# Fitting a helical minibinder to a DUF6597 protein

The starting design is a 63-residue minibinder with two helices, set against a DUF6597 domain-containing transcriptional factor from Bacteroidota.

Target sequence: MNHQIFEPHTDLSTLVECYWTLESPKEKTPQKNTIVPDGRMKMIFHYGDLYKRYTDNGDSIVLPKSFVIGQLTRPLDVEPTGETGTFFVCFHPYGFLPFATTPIKEMENTAVPLDKLFGKAGEIISQGC

Starting binder: MLMRKRRFLSRAQRGTQAMHDKWIRLYNNGDPPGDVERARLSWILLRDVANTRRRVVEIAERQ

Predicted structure:
């Protein structure tokens, strides 16, 4: 498991707290991880195998390659589908407001695709690297 | 050591809160950021994300 942290450009320092990466090898027995609400929205880019999330009734949904996750109001269970590499943009609390195209409350507990938020530029950056 | 850590976090939290309060006031007054300002901020964000992701790849290639 590899982990690196990067600072945002100073023009973003009041909106973005940090960037970071998390890389994990494929495990013989995949482990469910619980993500606890922390009041921060995140923009996420998976550059390895994807994650799936679990609902309360045990169903699973494969998460997109790239998205912004709104504020969570309850724990979210996720599980890697293989060898993963994830780049995170971690916003300060309320740091996403200047970018929002809809009320932030409508984004709660949802993964919003980047093209919906940023148009063509969002689609392009989702495919990059 | 604890006092230094608390003072630093409090300053950072106040700066973030002030920026948040500015955007909340604009939004609530019916003056959300205009399309031009949102596009400008979005361009800055996406460019910095792309540059940082490229650095991640470069670091990995050195190893």
């Amino acid at each position: 498991m590899n982990h690196q942290i990067f600072e945002p450009h100073t023009d973003l320092s009041t909106l973005v707290e940090c960037y970071w990466t998390l890389e994990s090898p494929k495990e013989k027995t995949p482990q469910k991880n619980t993500i606890v609400p922390d009041g921060r929205m995140k923009m996420i880019f998976h550059y390895g195998d994807l994650y799936k999330r679990y609902t309360d009734n045990g169903d699973s949904i494969v998460l997109p390659k790239s998205f912004v996750i709104g504020q969570l109001t309850r724990p979210l269970d996720v599980e890697p589908t293989g060898e993963t590499g994830t780049f995170f943009v971690c916003f300060h609390p309320y740091g996403f407001l200047p970018f929002a195209t809809t009320p932030i409350k409508e984004m709660e507990n949802t993964a919003v695709p980047l093209d919906k938020l940023f148009g063509k530029a969002g689609e392009i950056i989702s495919q990059g690297c | 050591m604890l006092m230094r850590k608390r003072r630093f976090l409090s300053r950072a939290q106040r700066g973030t809160q002030a920026m948040h309060d500015k955007w909340i006031r604009l939004y609530n007054n019916g003056d959300p950021p205009g399309d031009v300002e949102r596009a400008r901020l979005s361009w800055i964000l996406l460019r910095d994300v792309a540059n940082t992701r490229r650095r991640v790849v470069e670091i990995a290639e050195r190893q």

The second helix supplies most of the contact. Binder L41, L45, L46 and V49 cover a hydrophobic surface that includes target F45, F91, F99, F118 and I125. Binder D48 hydrogen-bonds to target Y19 and the H9 backbone, and the helix ends along target F6. The first helix rests on target T14, H92, Y94 and P98.

All structures and binding changes here come from a prediction model's assessment of each variant, not from measurement. Each trial modifies the running best, and its changes carry forward only if it comes out ahead.

## Along the second helix

Trial 1. Binder I44 lies against target L12. What does I44L do?

Result: Predicted affinity rises sharply, and this becomes the running best. L44 only grazes target L12, but the whole binder shifts. Its first helix gives up contacts with target T14, H92 and P98, while its M1 meets target Y47 and E83 and its R4 also reaches Y47. The gain probably comes from this new seating more than from leucine's own contacts.

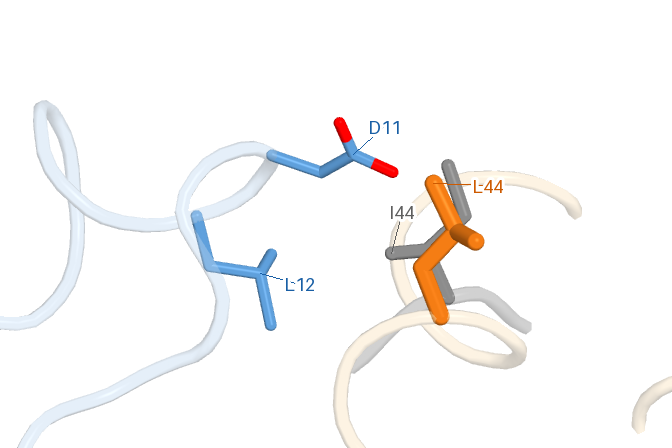
I44L beside target D11 and L12, with the old side chain gray, the new one orange and target residues blue. These views use one predicted model apiece and draw its polar contacts as dashes; the text goes by what most predictions agree on, which may be fewer bonds.

Trial 2. Binder R55 just brushes target F6. How does the uncharged replacement R55Q fare?

Result: It comes out far behind in the prediction. Q55 still brushes F6, but the binder moves and its M1 and R4 lose their new contacts. That loss may be the cost, though nothing local explains the movement.

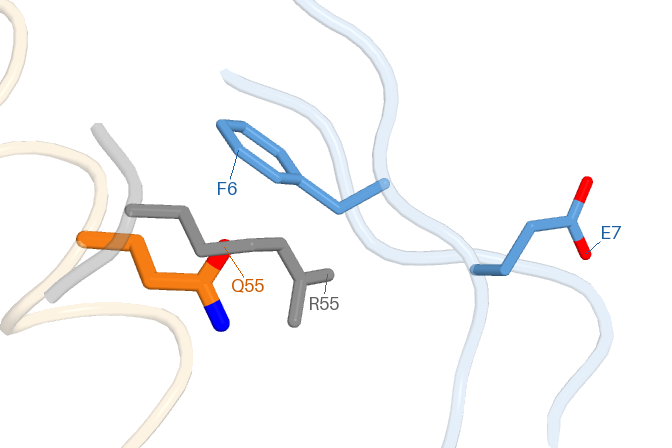
R55Q near target F6 and E7.

## Across both helices

Trial 3. Binder R11 touches target I125 and Q127 and hydrogen-bonds to the I125 backbone, while binder D48 bonds to target H9 and Y19. What follows from R11F with D48K?

Result: The pair is predicted to diminish binding greatly. F11 finds no stable partner, K48 trades the hydrogen bonds for a salt bridge to target D11, and the binder shifts. Losing either set of bonds could be responsible.

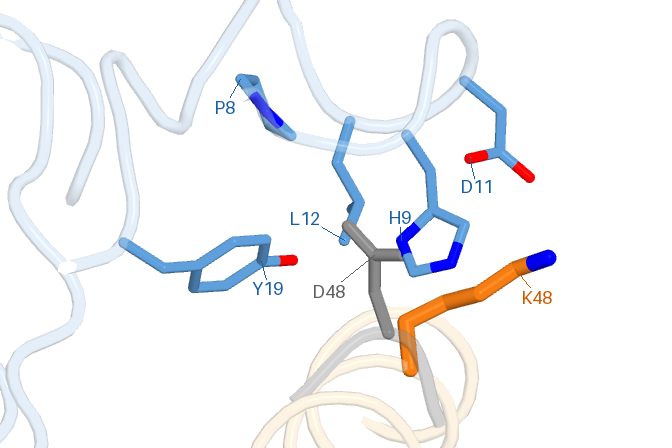
D48K among target P8, H9, D11, L12 and Y19.

Trial 4. In the running best, binder H20 has no lasting contact with the target. Does H20F make a difference?

Result: The change is predicted to be neutral. F20 finds no steady partner either, which likely explains the indifference.

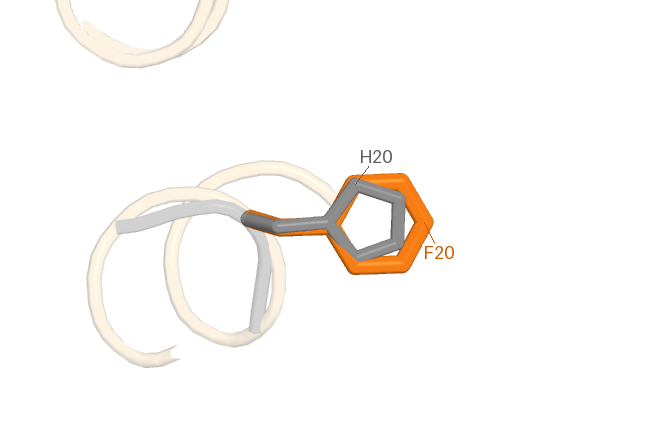
H20F, with no target residue near enough to draw.

Trial 5. Binder F8 nestles among target F45, Y47 and F87, and binder I59 grazes target Q4. What about F8Y with I59V?

Result: Predicted affinity falls steeply. V59 still grazes Q4, but the binder is repositioned and Y8 loses the aromatic cluster. Tyrosine's hydroxyl may be hard to bury among those rings, although the paired change leaves the cause uncertain.

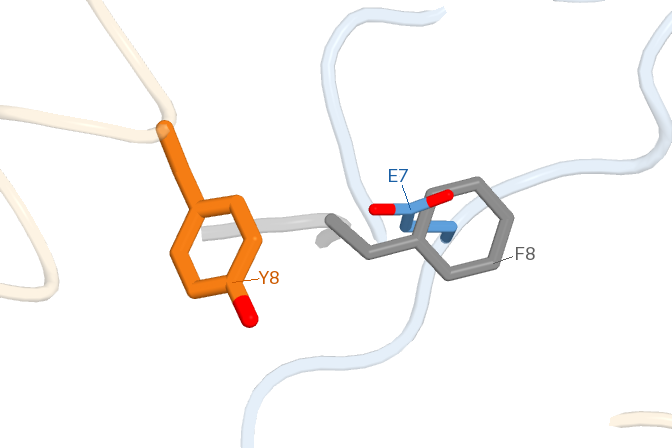
F8Y near target E7, with the old binder overlaid on the new pose.

Trial 6. Binder R38 leans on target F99 and T101. How does R38Y compare?

Result: It is predicted to be strongly deleterious. Y38 keeps both partners and adds a hydrogen bond to the target L117 backbone, yet the binder's N-terminus loses its packing against target Y47 and E83. Accommodating the large ring may be what moves the binder.

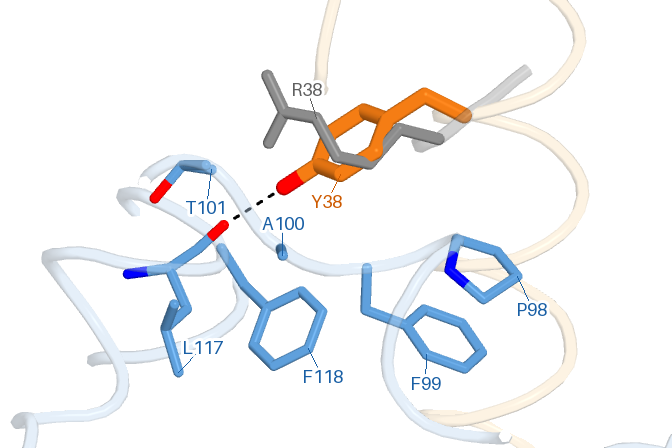
R38Y with target P98, F99, T101, L117 and F118.

Trial 7. Binder A12 scarcely reaches target I125, and binder Y27 has no consistent target partner. What happens with A12L and Y27K?

Result: The pair comes out ahead in the prediction and joins the running best. Binder L12 settles against target F45 and I125, binder V49 picks up target Y19, and K27 makes no stable contact. Fuller hydrophobic packing is a plausible reason, but this trial cannot separate the two changes.

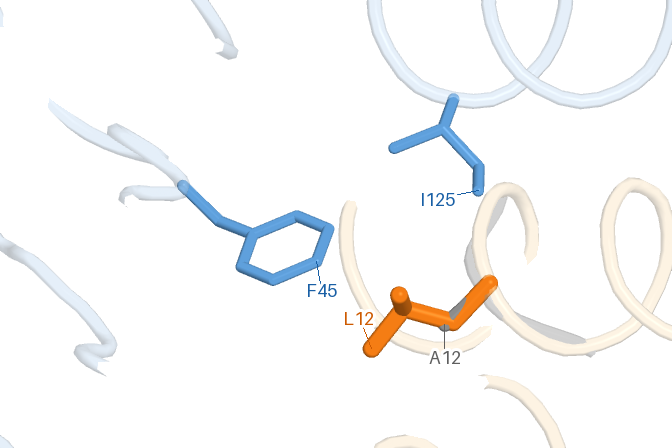
A12L beside target F45 and I125.

Trial 8. Binder R55 now lacks any steady target contact. What does R55Q do in this setting?

Result: Predicted affinity is about the same, and Q55 is likewise unengaged. The penalty in trial 2 therefore seems to belong to that design and its shift, not to any general need for arginine here.

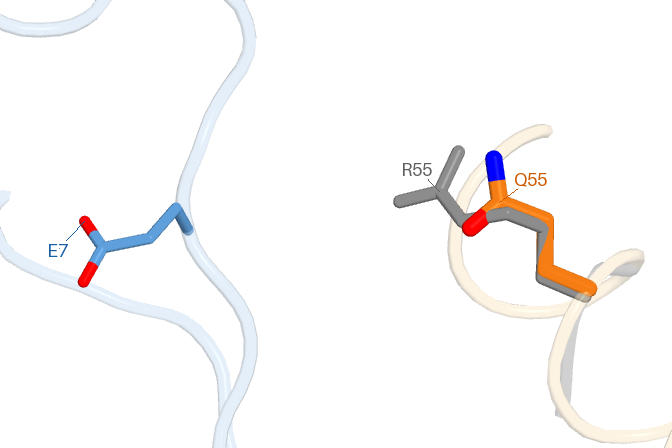
R55Q near target E7.

## The N-terminus and the central patch

Trial 9. Binder M1 lies across target Y47 and E83, and binder A18 touches target A121. How do M1R and A18M fare together?

Result: They are predicted to diminish binding. R1 forms a salt bridge with E83 but leaves Y47. M18 spreads over target K120, A121 and I124, while binder M19 loses A121. The new contacts may not repay the packing they replace.

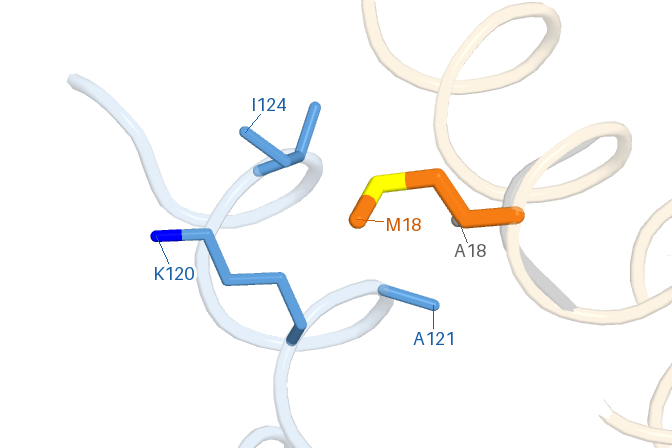
A18M with target K120, A121 and I124.

Trial 10. Binder G15 skims target A121, I124 and I125, and binder L45 sits against target M43, F91 and F99. What is the effect of G15Y with L45F?

Result: The variant lands far behind in the prediction. Both rings find partners, Y15 adding target F118 and G122 and binder F45 adding target V16 and V89. However, binder R11 and L12 lose their packing against target I125, and binder R14 loses target I124. The added bulk probably wedges the first helix away.

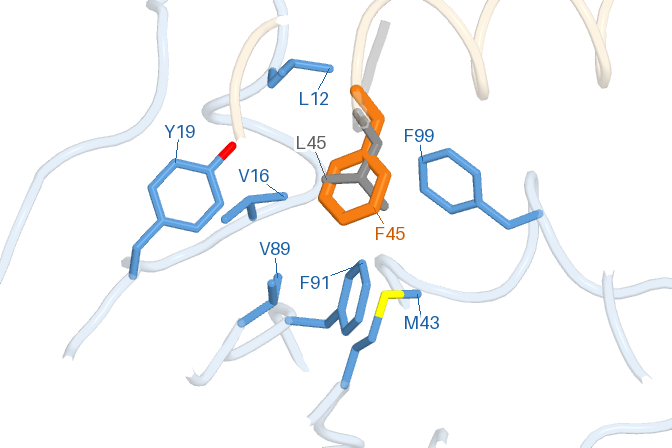
L45F among target V16, M43, V89, F91 and F99.

Trial 11. Binder R11 hydrogen-bonds to the target backbone at I125 and Q127, and binder R38 still rests on target F99 and T101. What do R11K and R38N do?

Result: Together they are predicted to be neutral. K11 bonds to the target backbone at Q127 and G128, and N38 does so at P98 and F99, so both seem workable polar substitutes. Binder R53 also loses its bonds to target E23 and Y47.

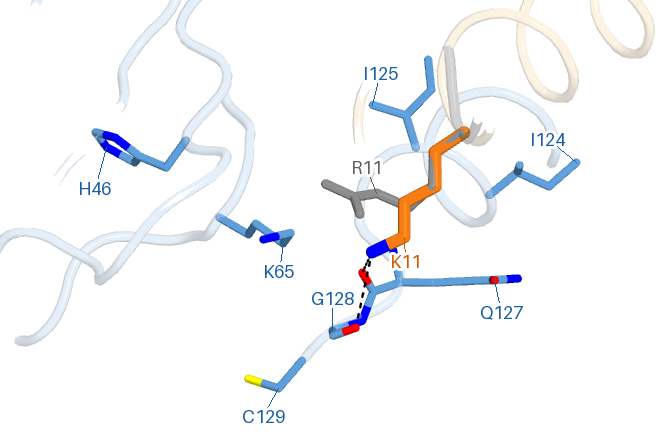
R11K near target K65, I125, Q127 and G128.

Trial 12. Binder M1 covers target Y47 and E83, while binder R4 touches target G48 and forms salt bridges with D49 and E83. How does the aromatic pair M1Y and R4W compare?

Result: Predicted affinity falls. Y1 hydrogen-bonds to target E23 and W4 lies over target Y47, G48, E83 and T84, but the salt bridges are gone. This acidic edge may prefer a positive charge to extra ring surface.

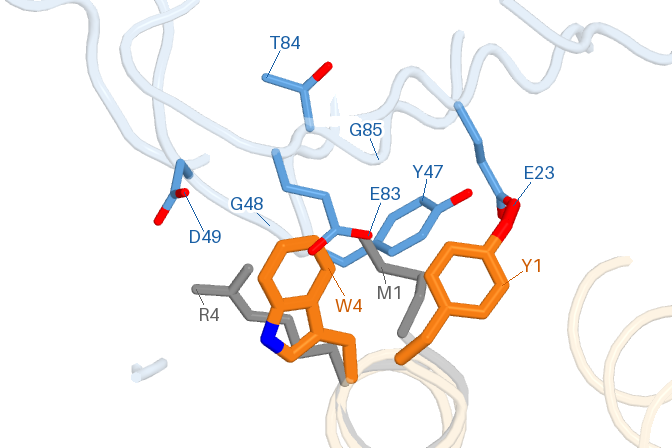
R4W and M1Y with target E23, Y47, D49 and E83.

Trial 13. Binder L45 contacts target M43, F91 and F99, and nearby binder D48 bonds to target H9 and Y19. What comes of L45Y with D48M?

Result: The combination is predicted to be highly deleterious. Y45 reaches further, to target L12, V16 and V89, but M48 cannot reproduce aspartate's hydrogen bonds. Crowding at 45, lost bonds at 48, or both could account for the drop.

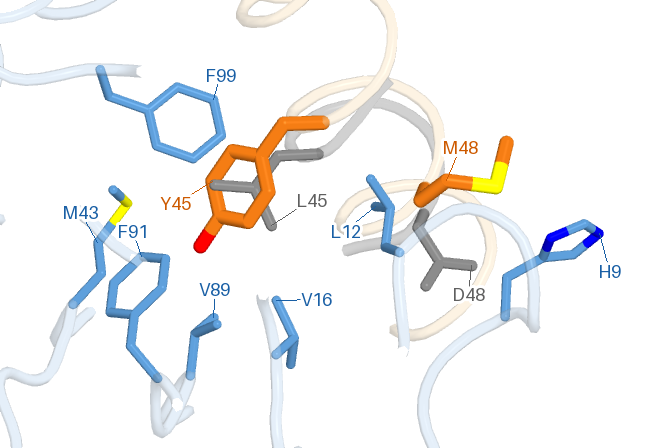
L45Y and D48M among target H9, L12, V16, M43, F91 and F99.

## Around the target's aromatic residues

Trial 14. Binder R53 makes a salt bridge with target E23 and a hydrogen bond with target Y47. What does R53Q bring?

Result: It is predicted to boost binding and is carried forward. Q53 gives up both bonds and only brushes target F87. Elsewhere, binder R4 exchanges its salt bridge to target E83 for a backbone hydrogen bond and regains Y47, while binder R14 bonds to the target C129 backbone. A shorter side chain may let the first helix settle better.

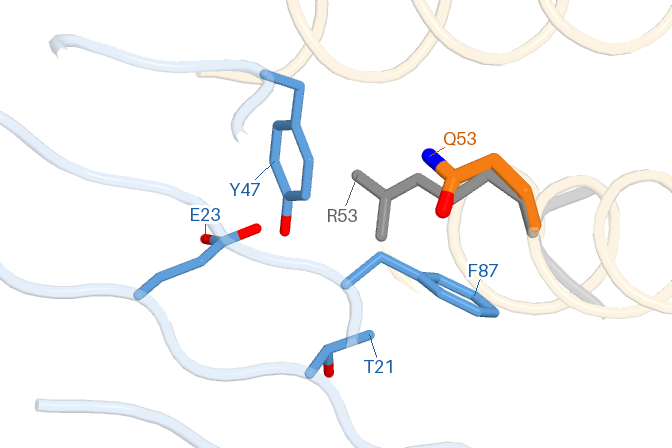
R53Q near target T21, E23, Y47 and F87.

Trial 15. With binder R38 still against target F99 and T101, how does R38H fare?

Result: Predicted affinity holds level. H38 keeps both contacts and hydrogen-bonds to the F99 backbone. Like asparagine, histidine may fit more easily than tyrosine, although each was tried in a different design.

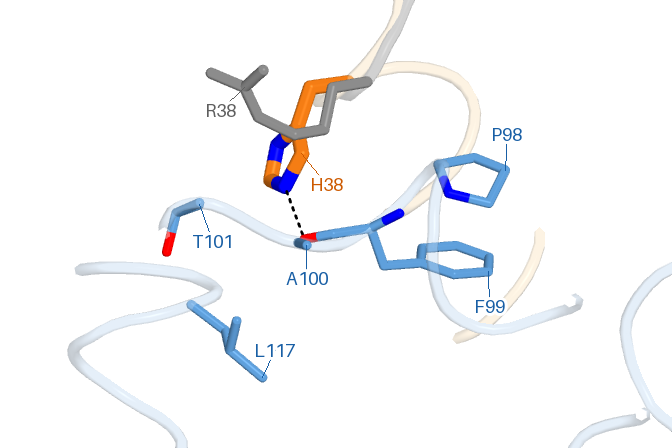
R38H with target P98, F99, A100, T101 and L117.

Trial 16. Binder T52 touches target F6, Y19 and F87. What happens with T52A?

Result: The prediction is essentially a tie. A52 loses Y19 but retains both phenylalanines, which appears to be enough.

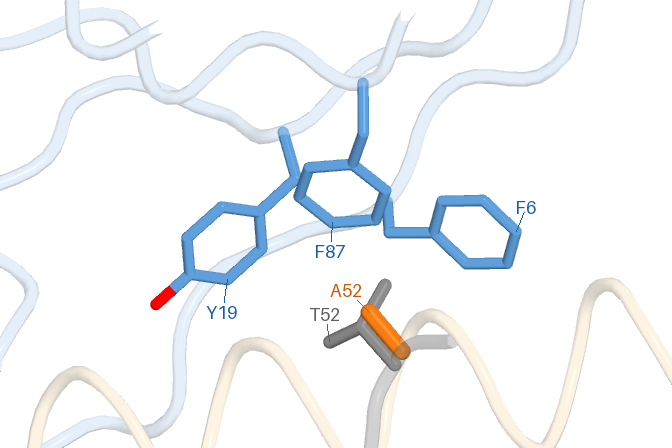
T52A beside target F6, Y19 and F87.

Trial 17. Binder L12 rests against target F45 and I125. What does the reversal L12A do?

Result: It is predicted to be neutral, so leucine stays. A12 hardly reaches I125, and binder V49 loses target Y19. The packing gained in trial 7 thus looks dispensable here. Y27K may have contributed then, or R53Q may have since reduced the need for leucine.

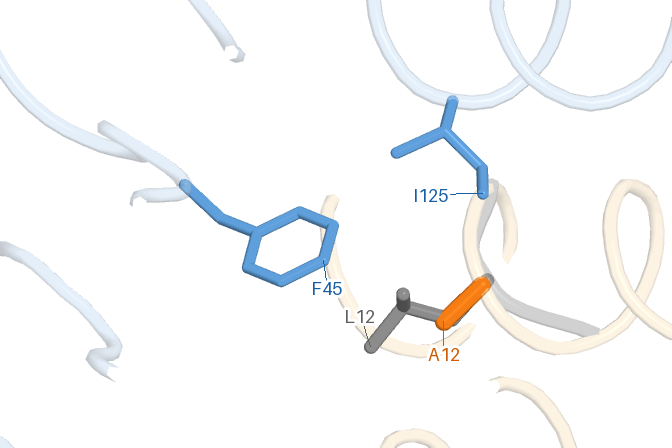
L12A beside target F45 and I125.

Trial 18. Binder V56 lies against target F6. How does the polar replacement V56Q compare?

Result: Predicted binding hardly moves. Q56 leaves F6 and hydrogen-bonds to target T21 and Y47, apparently an even exchange.

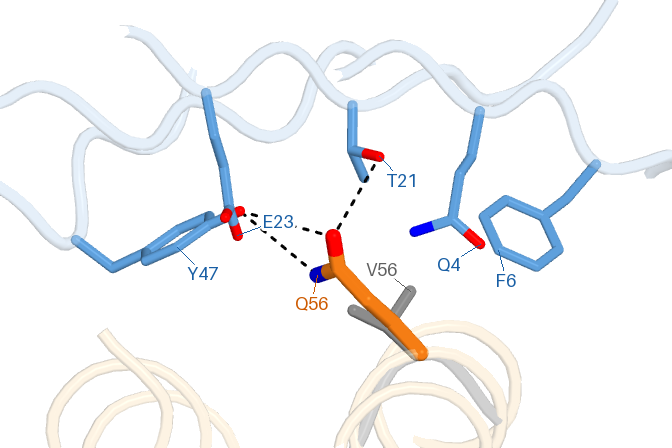
V56Q among target Q4, F6, T21, E23 and Y47.

Trial 19. Binder R55 and I59 both now contact target F6. What about R55Y with I59L?

Result: The pair comes out level in the prediction. Y55 stays on F6, while L59 merely grazes target Q4, suggesting a tolerant end of the helix.

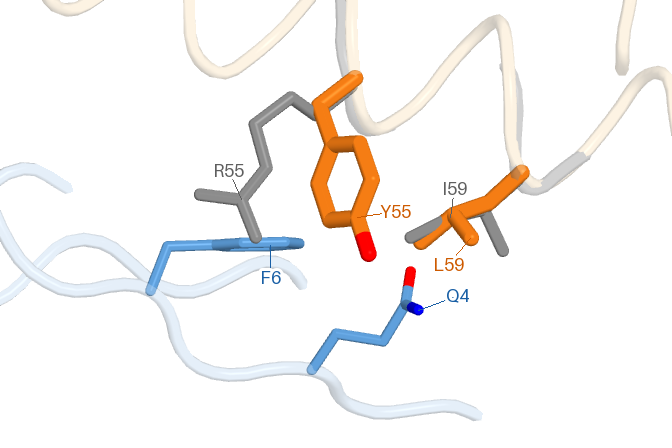
I59L and R55Y near target Q4 and F6.

## What this target wants from a binder

The overall best is the design from trial 14, carrying A12L, Y27K, I44L and R53Q. It comes out far ahead of the start in the prediction, and its interface is modelled with confidence.

Final binder: MLMRKRRFLSRLQRGTQAMHDKWIRLKNNGDPPGDVERARLSWLLLRDVANTQRRVVEIAERQ

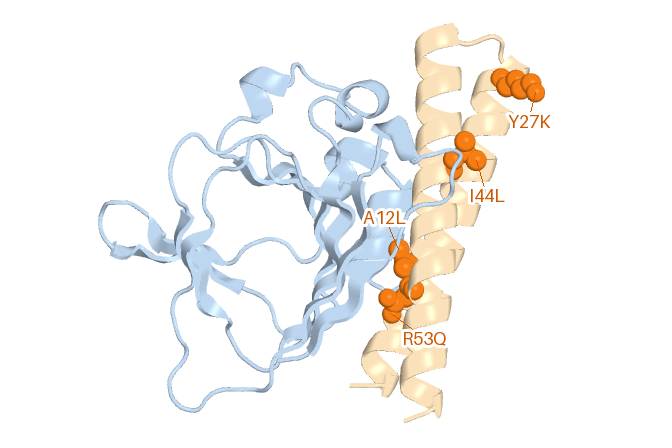
The final complex, with the target pale blue, the binder pale orange and side chains that differ from the start as orange spheres.

The predictions favor a hydrophobic center of moderate bulk: binder F8 among target F45, Y47 and F87, and binder L45 against target M43, F91 and F99, with glycine at binder position 15. Leucine is preferred to isoleucine at 44, apparently for how it seats the binder.

Around that center, they favor aspartate at 48 to bond with target H9 and Y19, and arginine or lysine at 11 to reach the target backbone near Q127. Binder M1 and R4 suit the edge formed by target Y47, D49 and E83. Support for all these residues except L44 comes from paired changes, so their individual shares are uncertain. Glutamine at 53, tested alone, is favored over arginine.

Binder positions 12, 20, 52, 55, 56 and 59 each tolerate a substitution in at least one setting, and 38 accepts histidine or asparagine. The predictions argue against tyrosine at 38 and, less directly, against tyrosine at 8, rings at 1, 4, 11, 15 or 45, and replacing D48. Against this target, extra contacts at one position are a poor bargain when they unseat the first helix.